The surface covered here belongs to a HicB-like antitoxin domain protein from Rhodospirillales. It consists mostly of strands and loops, where a phenylalanine and several glycines and alanines lie beside acidic side chains. The binder is a nanobody.

Target sequence: MQKTFPVVIETDEAGGYSAFFPDLPGCAGAGDTVEECYSDATQALVMHLAGMLEDGDPIPDATRLADVVVDDDVQVADLLLVTATVPGRKTRINTTLDSALLAAIDGVTTNRSAFLEDAALAELKRRNSAP

Starting nanobody, numbered sequentially rather than by an antibody scheme: QVQLQESGGGLVQAGGSLRLSCAASGSDFSNGRMGWYRQAPGKQREFVAISVRTATRYAGSVKGRFTISRDNAKNTVYLQMNSLEPEDTAVYYCNVYRIGSEYWGQGTQVTVSA

The two are predicted to dock like this:
């Protein structure tokens, strides 16, 4: 799955940087430059989301970048978006499909499971976008 | 081998104070994340506080009552808990992170009686 969250990168008194996610308490990164801090925060986000999925915790909706509120005592260096791709857990299922459909699927892919998952995701997106 | 040693839990009456400690060994976490989470019976584990370099963050429910601090020379993080309430009763876990690696302590029980 792919998720995007705003991150607040702040300066500290030692001349380095710390990154905090308003929507994900405890998810944080650090670095000697903004770029290093951003990279570390991205890795931290991947680990944090993976842990939430493993624990069965609901992943919160992201706050829009424009809506992020930062306390007055924070020295903000940057307010950025971080996108993380986290592999979902796979669950085995048993299902039955029309044999002609399976043959058609096999004709266009060597990975039936991946094809079906992509098709299901596309259909879910279509239903969420339809008026 | 990274090891975390938690201490300082116990039983305290409402309004009282406790100080938790977590000493890390096997790696230096001066430039990493050190922090605390808690889990009450039947509830999800929740964030309490973190220290990243010189910055700190707190859960809203503990802000103003709890203070996180660290002693980098001892590779140790502390949680000073003041004005304790019965809802603060939980197992408190130390958590440290550096360079793609995360570690958890075994937990220390904090019980706040009415």
């Amino acid at each position: 799955m792919q998720k995007t969250f705003p991150v607040v990168i702040e300066t500290d008194e030692a001349g380095g940087y710390s990154a905090f996610f308003p929507d994900l308490p405890g998810c944080a990164g650090a670095g000697d430059t903004v770029e290093e801090c951003y990279s570390d925060a991205t890795q931290a986000l991947v680990m944090h989301l993976a842990g939430m999925l493993e624990d069965g915790d609901p992943i919160p909706d992201a706050t829009r970048l424009a809506d992020v509120v930062v306390d007055d005592d924070v020295q903000v260096a940057d307010l950025l978006l971080v996108t993380a791709t986290v592999p979902g857990r796979k669950t085995r299922i048993n299902t039955t499909l029309d044999s002609a459909l399976l043959a058609a699927i096999d004709g266009v892919t060597t990975n039936r499971s991946a094809f079906l998952e992509d098709a299901a995701l596309a259909e879910l997106k279509r239903r969420n976008s339809a008026p | 081998q990274v090891q975390l040693q938690e201490s300082g839990g116990g039983l305290v009456q409402a309004g009282g104070s406790l100080r938790l400690s977590c000493a890390a060994s096997g790696s230096d976490f001066s430039n990493g994340r050190m922090g605390w989470y808690r889990q009450a019976p039947g509830k999800q584990r929740e964030f309490v506080a973190i220290s990243v370099r010189t910055a700190t963050r707190y859960a809203g429910s503990v802000k103003g009552r709890f203070t996180i601090s660290r002693d980098n020379a001892k590779n140790t993080v502390y949680l000073q808990m003041n004005s304790l309430e019965p809802e603060d009763t939980a197992v408190y876990y130390c958590n440290v992170y550096r360079i793609g690696s995360e570690y958890w302590g075994q937990g220390t029980q904090v019980t706040v009686s009415a």

All structures and binding changes described here are computed predictions, not laboratory measurements.

At the start, the binder's CDR2 loop rests Val52, Ala55 and Arg57 against target Phe20. Binder Arg53 forms salt bridges with target Asp12 and Asp32, and binder Arg57 pairs with target Glu10. Each mutant is made from, and compared with, the best nanobody so far, called the baseline.

## Mutant 1: positions 33 and 52

What happens with Arg33Thr in CDR1 and Val52Asn in CDR2?

The mutant ranks far lower. In the baseline, Arg33 hydrogen-bonds to the backbone of target Gly26, while Val52 bonds through its own backbone to target Ser18 and touches Phe20. The mutant cannot be placed reliably, so its contacts offer no explanation.

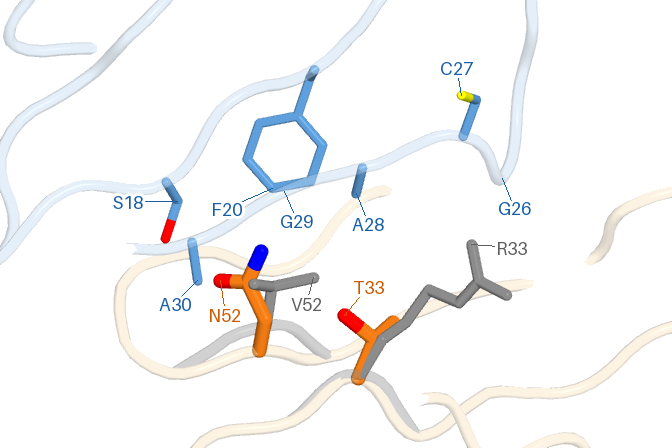
Arg33Thr and Val52Asn are overlaid on the baseline pose near target Ser18, Phe20 and Gly26, with old side chains gray, new ones orange and target residues blue. Dashes in these pictures mark polar contacts in a single prediction; the text follows the consensus of the predictions, so the two can differ.

## Mutant 2: position 57

How does Arg57His fare?

Predicted binding is essentially unchanged, and the baseline stays. Histidine still lies against target Phe20 and replaces the salt bridge to Glu10 with a hydrogen bond, so it seems able to do a similar job. Nearby, binder Val52 loses its backbone bond to target Ser18.

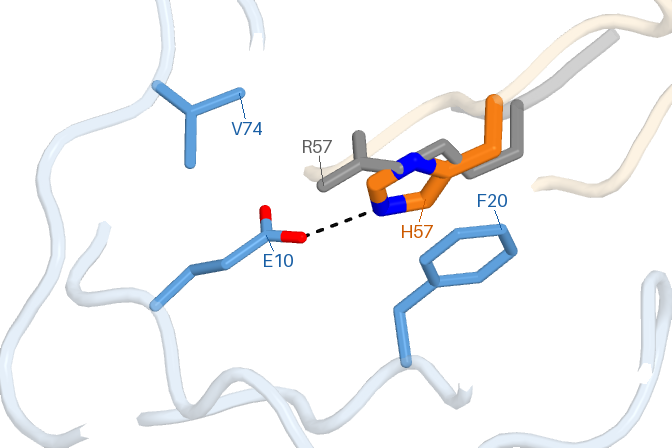
Arg57His is shown with target Glu10, Phe20 and Val74.

## Mutant 3: positions 55 and 58

What do Ala55Arg and Tyr58His, both in CDR2, do?

They are predicted to boost binding, and both enter the baseline. Ala55 touched only target Phe20, whereas Arg55 forms salt bridges with target Glu10 and Glu13 and lies along Asp12, Ser18 and Phe20. Binder Val52 also gains packing against target Ser18. Position 58 has no consistent contact either way, so a long cation reaching the acidic patch is the likelier cause, though the pair was not separated.

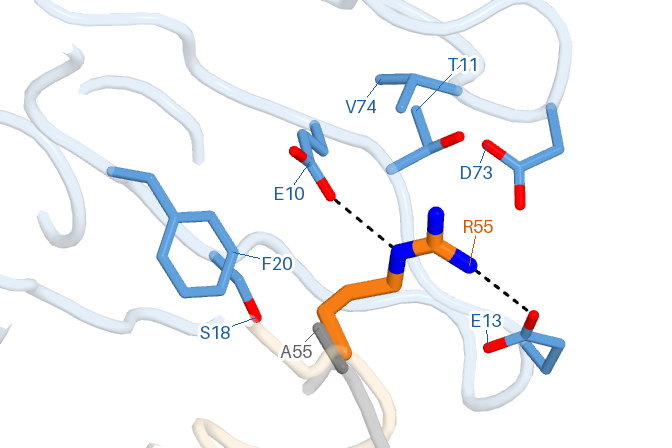
Ala55Arg appears among target Glu10, Glu13, Ser18 and Phe20.

## Mutant 4: position 57

What does Arg57His do on this baseline?

The predicted effect is positive, and His57 is carried forward. Again a hydrogen bond replaces the salt bridge to target Glu10, and contact with Phe20 persists. These contacts alone do not explain the gain. Perhaps, with binder Arg55 now pairing with that glutamate, a smaller, mostly neutral neighbor avoids crowding positive charges together.

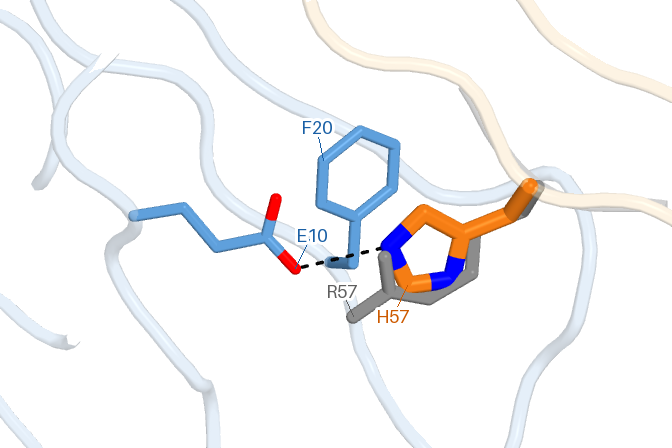
Arg57His is drawn beside target Glu10 and Phe20.

## Mutant 5: positions 33, 97 and 98

What follows from Arg33Lys together with Tyr97Ile and Arg98Ser in CDR3?

This mutant ranks higher and becomes the baseline. Where Arg33 bonded to the backbone of target Gly26, Lys33 bonds to that of target Ala28, packs against Ala28 and Gly29, and forms a salt bridge with Asp40. Ile97 gives up the tyrosine's contacts with target Ala44 and Met47, and position 98 has no lasting contact before or after. The new charge pair plausibly helps, but no mutation can take sole credit.

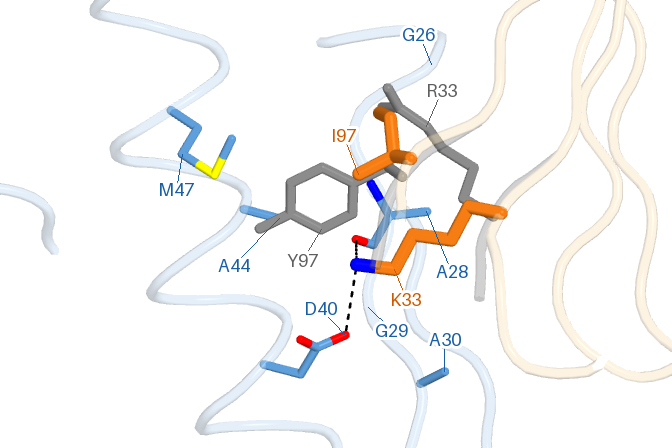
Arg33Lys and Tyr97Ile are shown with target Gly26, Ala28, Asp40, Ala44 and Met47.

## Mutant 6: positions 50 and 53

How does the design respond to Ile50Pro and Arg53Leu in CDR2?

The predicted effect is strongly negative. Baseline Ile50 touches target Phe20 and Gly26, and Arg53 pairs with target Asp12 and Asp32. No dependable pose emerges for the mutant. Leucine cannot form salt bridges and proline may distort the backbone, so either could contribute.

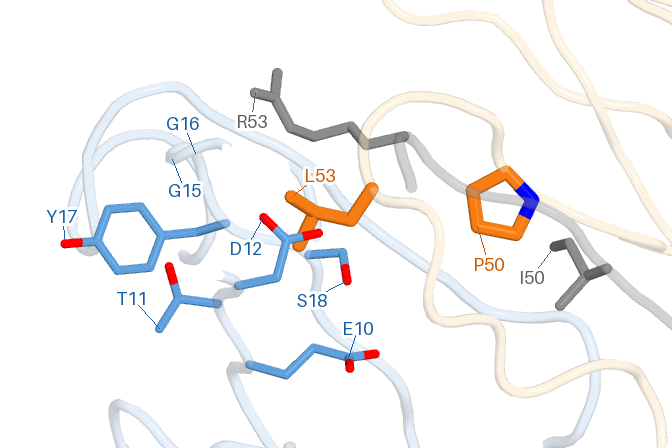
Ile50Pro and Arg53Leu appear with target Glu10, Asp12, Gly16 and Ser18.

## Mutant 7: positions 54 and 57

What about Thr54Ser in CDR2 combined with His57Arg?

The pair is predicted to diminish binding. Thr54 rested on target Asp12 and bonded to the Glu13 backbone, and Ser54 hydrogen-bonds to both residues. Arg57 regains its salt bridge to target Glu10. However, binder Arg53 loses its bridge to target Asp12 and its contact with Gly16, bonding instead to the Gly15 and Gly31 backbones. That shift may matter, as may undoing the gain from mutant 4.

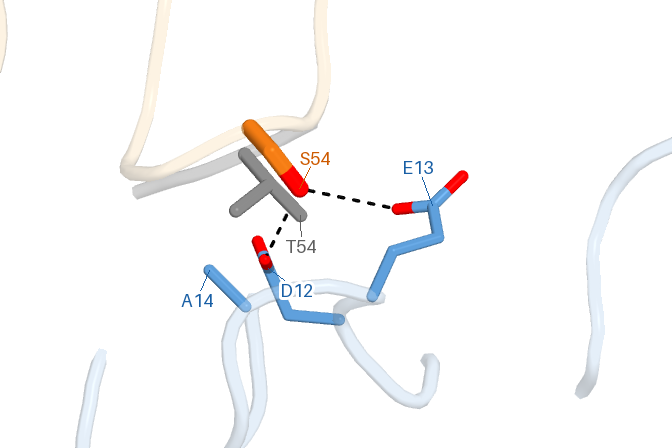
Thr54Ser sits beside target Asp12, Glu13 and Ala14.

## Mutant 8: position 53

Where does Arg53Asn rank?

It ranks lower. Arginine paired with target Asp12 and Asp32 and lay against Gly16 and Ala30, while asparagine only grazes Asp12, Tyr17, Ser18 and Ala30. A new hydrogen bond from binder Thr54 to target Asp12 apparently cannot make up for the lost reach and charge.

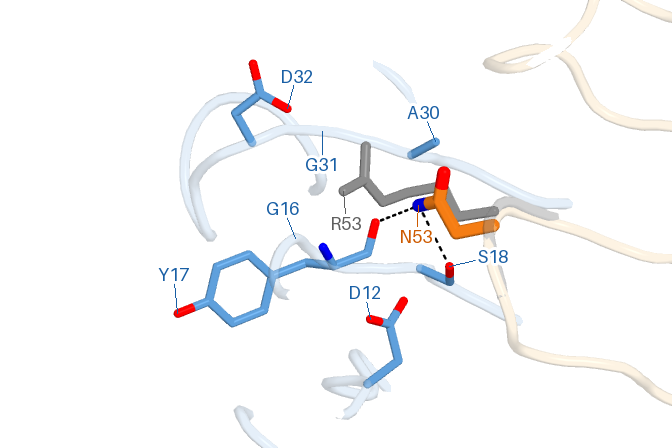
Arg53Asn is shown among target Asp12, Gly16, Ala30 and Asp32.

## Mutant 9: positions 52 and 54

What is the effect of Val52Leu with Thr54Trp?

They are predicted to diminish binding sharply. Val52 bonded to target Ser18 and fitted against Ser18, Phe20 and Ala30, but leucine meets Ala28 instead. Trp54 touches target Asp12 and Ala14 without threonine's bond to Glu13. Binder Arg55 gains packing against target Glu10, yet binder Ile50 loses its packing and Arg53 its bridge to target Asp12. The added bulk may displace the loop.

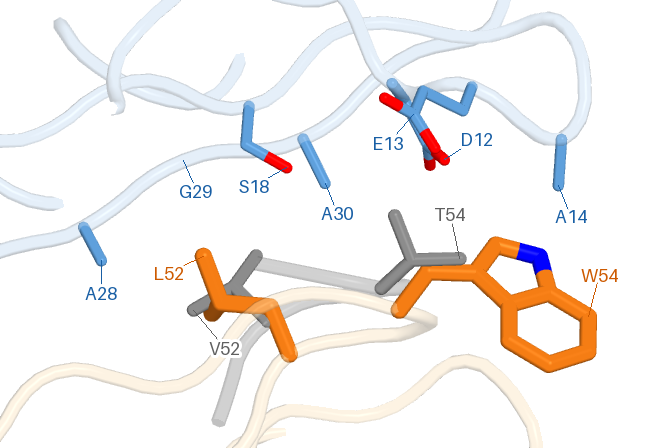
Val52Leu and Thr54Trp are drawn with target Asp12, Ala14, Ser18 and Ala28.

## Mutant 10: positions 54 and 55

How do Thr54Lys and Arg55Ile compare with the baseline?

The mutant ranks much lower. Lys54 touches only target Ala14, giving up Asp12 and Glu13. Ile55 contacts target Glu10, Asp12 and Ser18 but forms no salt bridge, and binder positions 50, 52 and 55 all leave target Phe20. A positive charge one position over seems no substitute for the arginine.

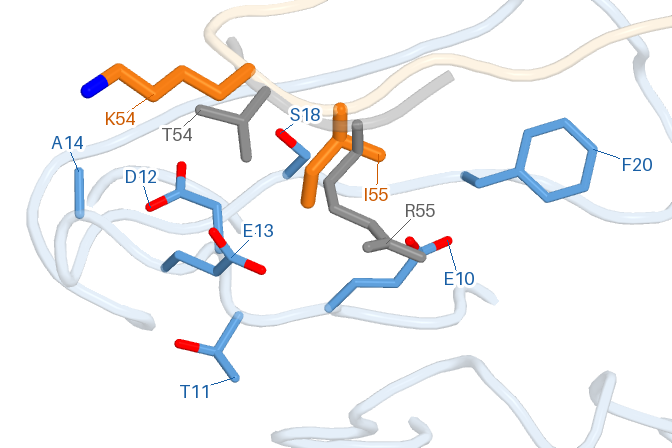
Thr54Lys and Arg55Ile appear near target Glu10, Asp12, Ala14 and Phe20.

## Mutant 11: position 33

What does Lys33Ile do alone?

Its predicted effect is strongly negative. Isoleucine still touches target Ala28 but loses the backbone hydrogen bond there, the Gly29 contact and the Asp40 salt bridge. CDR2 changes too: binder Thr54 gains hydrogen bonds to target Asp12, while Arg53 loses its bridge to that residue and Val52 leaves target Ala30. Lysine's charged tip probably helps seat the wider interface.

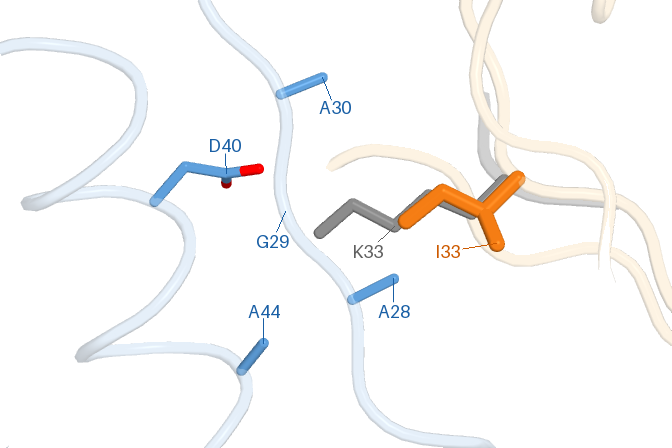
Lys33Ile is shown with target Ala28, Gly29 and Asp40.

## Mutant 12: positions 50, 53 and 55

What comes of Ile50Leu, Arg53Tyr and Arg55Pro?

Together they are predicted to diminish binding greatly. The mutant has no trustworthy pose. Removing the arginines that paired with target Glu10, Asp12 and Asp32 is a likely cause, although proline's rigidity or altered packing at target Phe20 could add to it.

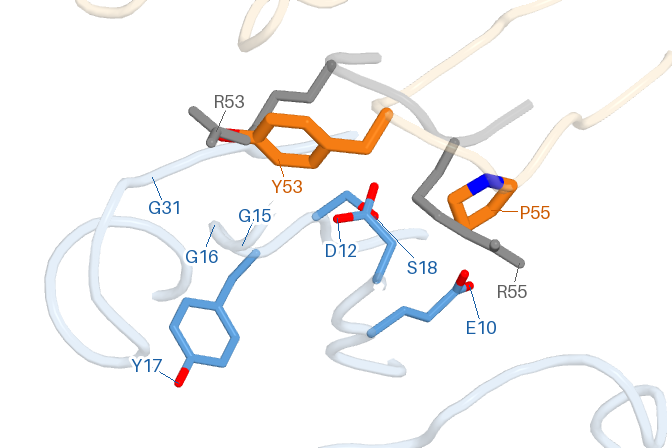
Arg53Tyr and Arg55Pro are drawn near target Glu10, Asp12 and Ser18.

## Mutant 13: positions 50, 54 and 57

How do Ile50Trp, Thr54Glu and His57Asn fare?

This combination ranks far lower, and its placement is uncertain. Tryptophan may be too large for isoleucine's place against target Phe20 and Gly26, glutamate may be repelled by target Asp12 and Glu13, and asparagine lacks the ring histidine offered to Phe20. These possibilities cannot be told apart here.

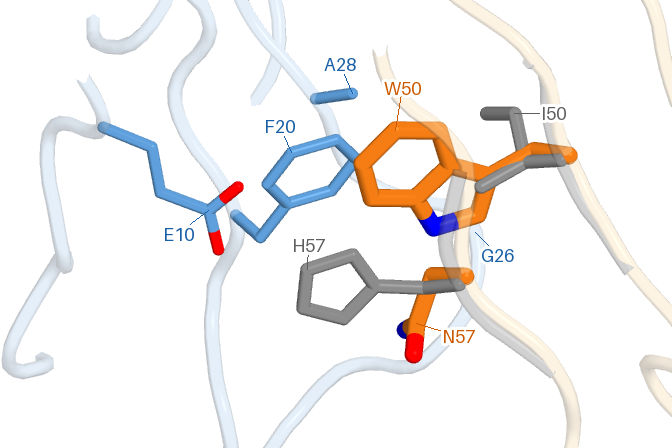
Ile50Trp and His57Asn are overlaid on the baseline pose beside target Glu10, Phe20, Gly26 and Ala28.

## Mutant 14: positions 53, 55 and 57

What if Arg53Tyr, Arg55Phe and His57Phe come together?

The predicted effect is negative and large, with no reliable pose. The original residues formed salt bridges or hydrogen bonds with target Glu10, Asp12 and Asp32. Uncharged, largely nonpolar rings presumably suit those acids poorly, even with target Phe20 close by.

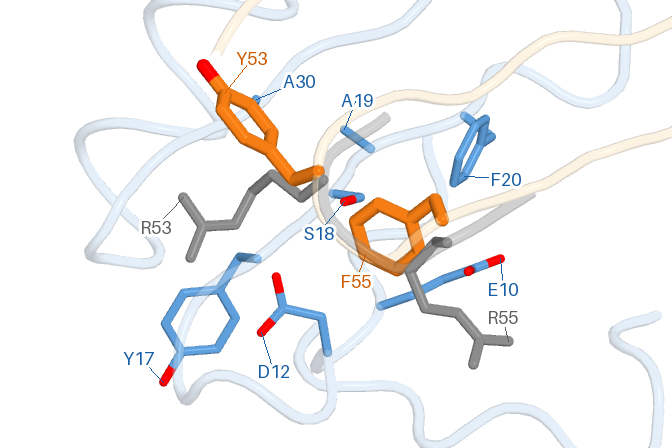
Arg53Tyr and Arg55Phe are overlaid on the baseline pose near target Glu10, Asp12, Phe20 and Ala30.

## Mutant 15: positions 54, 55 and 57

Where do Thr54Ser, Arg55Ala and His57Arg leave the design?

It ranks far lower. Ser54 and the Ala55 backbone hydrogen-bond to target Asp12, and alanine still touches Phe20. The salt bridge to target Glu10 passes from binder position 55 to Arg57, while binder Arg53 loses its bridge to target Asp12. This design differs from mutant 7 only by Arg55Ala and falls further, which suggests that Arg57 cannot replace Arg55.

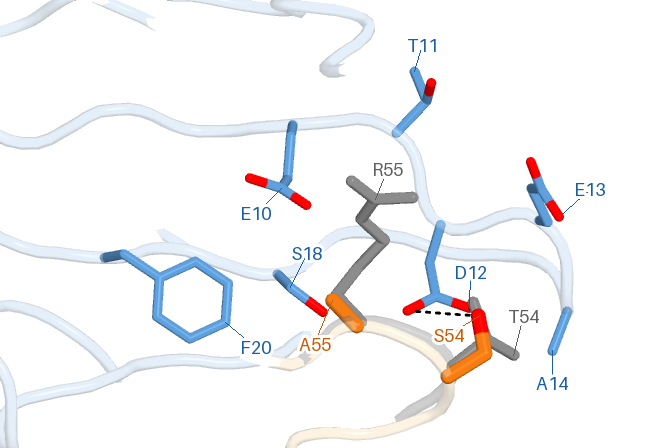
Thr54Ser and Arg55Ala appear with target Glu10, Asp12, Glu13 and Phe20.

## What the predictions favor

Mutant 5 is the best design overall and ranks far higher than the start. It carries Arg33Lys, Ala55Arg, Arg57His, Tyr58His, Tyr97Ile and Arg98Ser.

Final sequence: QVQLQESGGGLVQAGGSLRLSCAASGSDFSNGKMGWYRQAPGKQREFVAISVRTRTHHAGSVKGRFTISRDNAKNTVYLQMNSLEPEDTAVYYCNVISIGSEYWGQGTQVTVSA

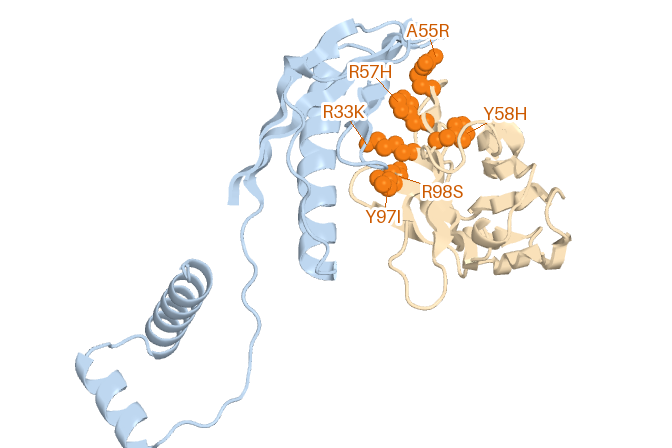
The final complex shows the target in pale blue and the binder in pale orange, with side chains that differ from the start as orange spheres.

The modelled interface rests mainly on CDR2 and position 33, with no steady contact from CDR3. The predictions favor long, positive side chains that reach particular acids: binder Lys33 for target Asp40, Arg53 for target Asp12 and Asp32, and Arg55 for target Glu10. More charge is not always favored, since histidine outranks arginine at binder position 57 once Arg55 is present.

Compact residues appear to suit the spaces between, with binder Ile50 and Val52 against target Phe20 and its small neighbors, and binder Thr54 beside target Asp12 and Glu13. The binder's framework residues Gln44, Phe47 and Lys63 also make contact but were never varied.

The predictions argue against removing the positive charge at binder positions 33, 53 or 55. Less certainly, because the evidence comes from combined mutations, they also disfavor extra bulk at 50, 52 and 54, a charge at 54, and proline in CDR2.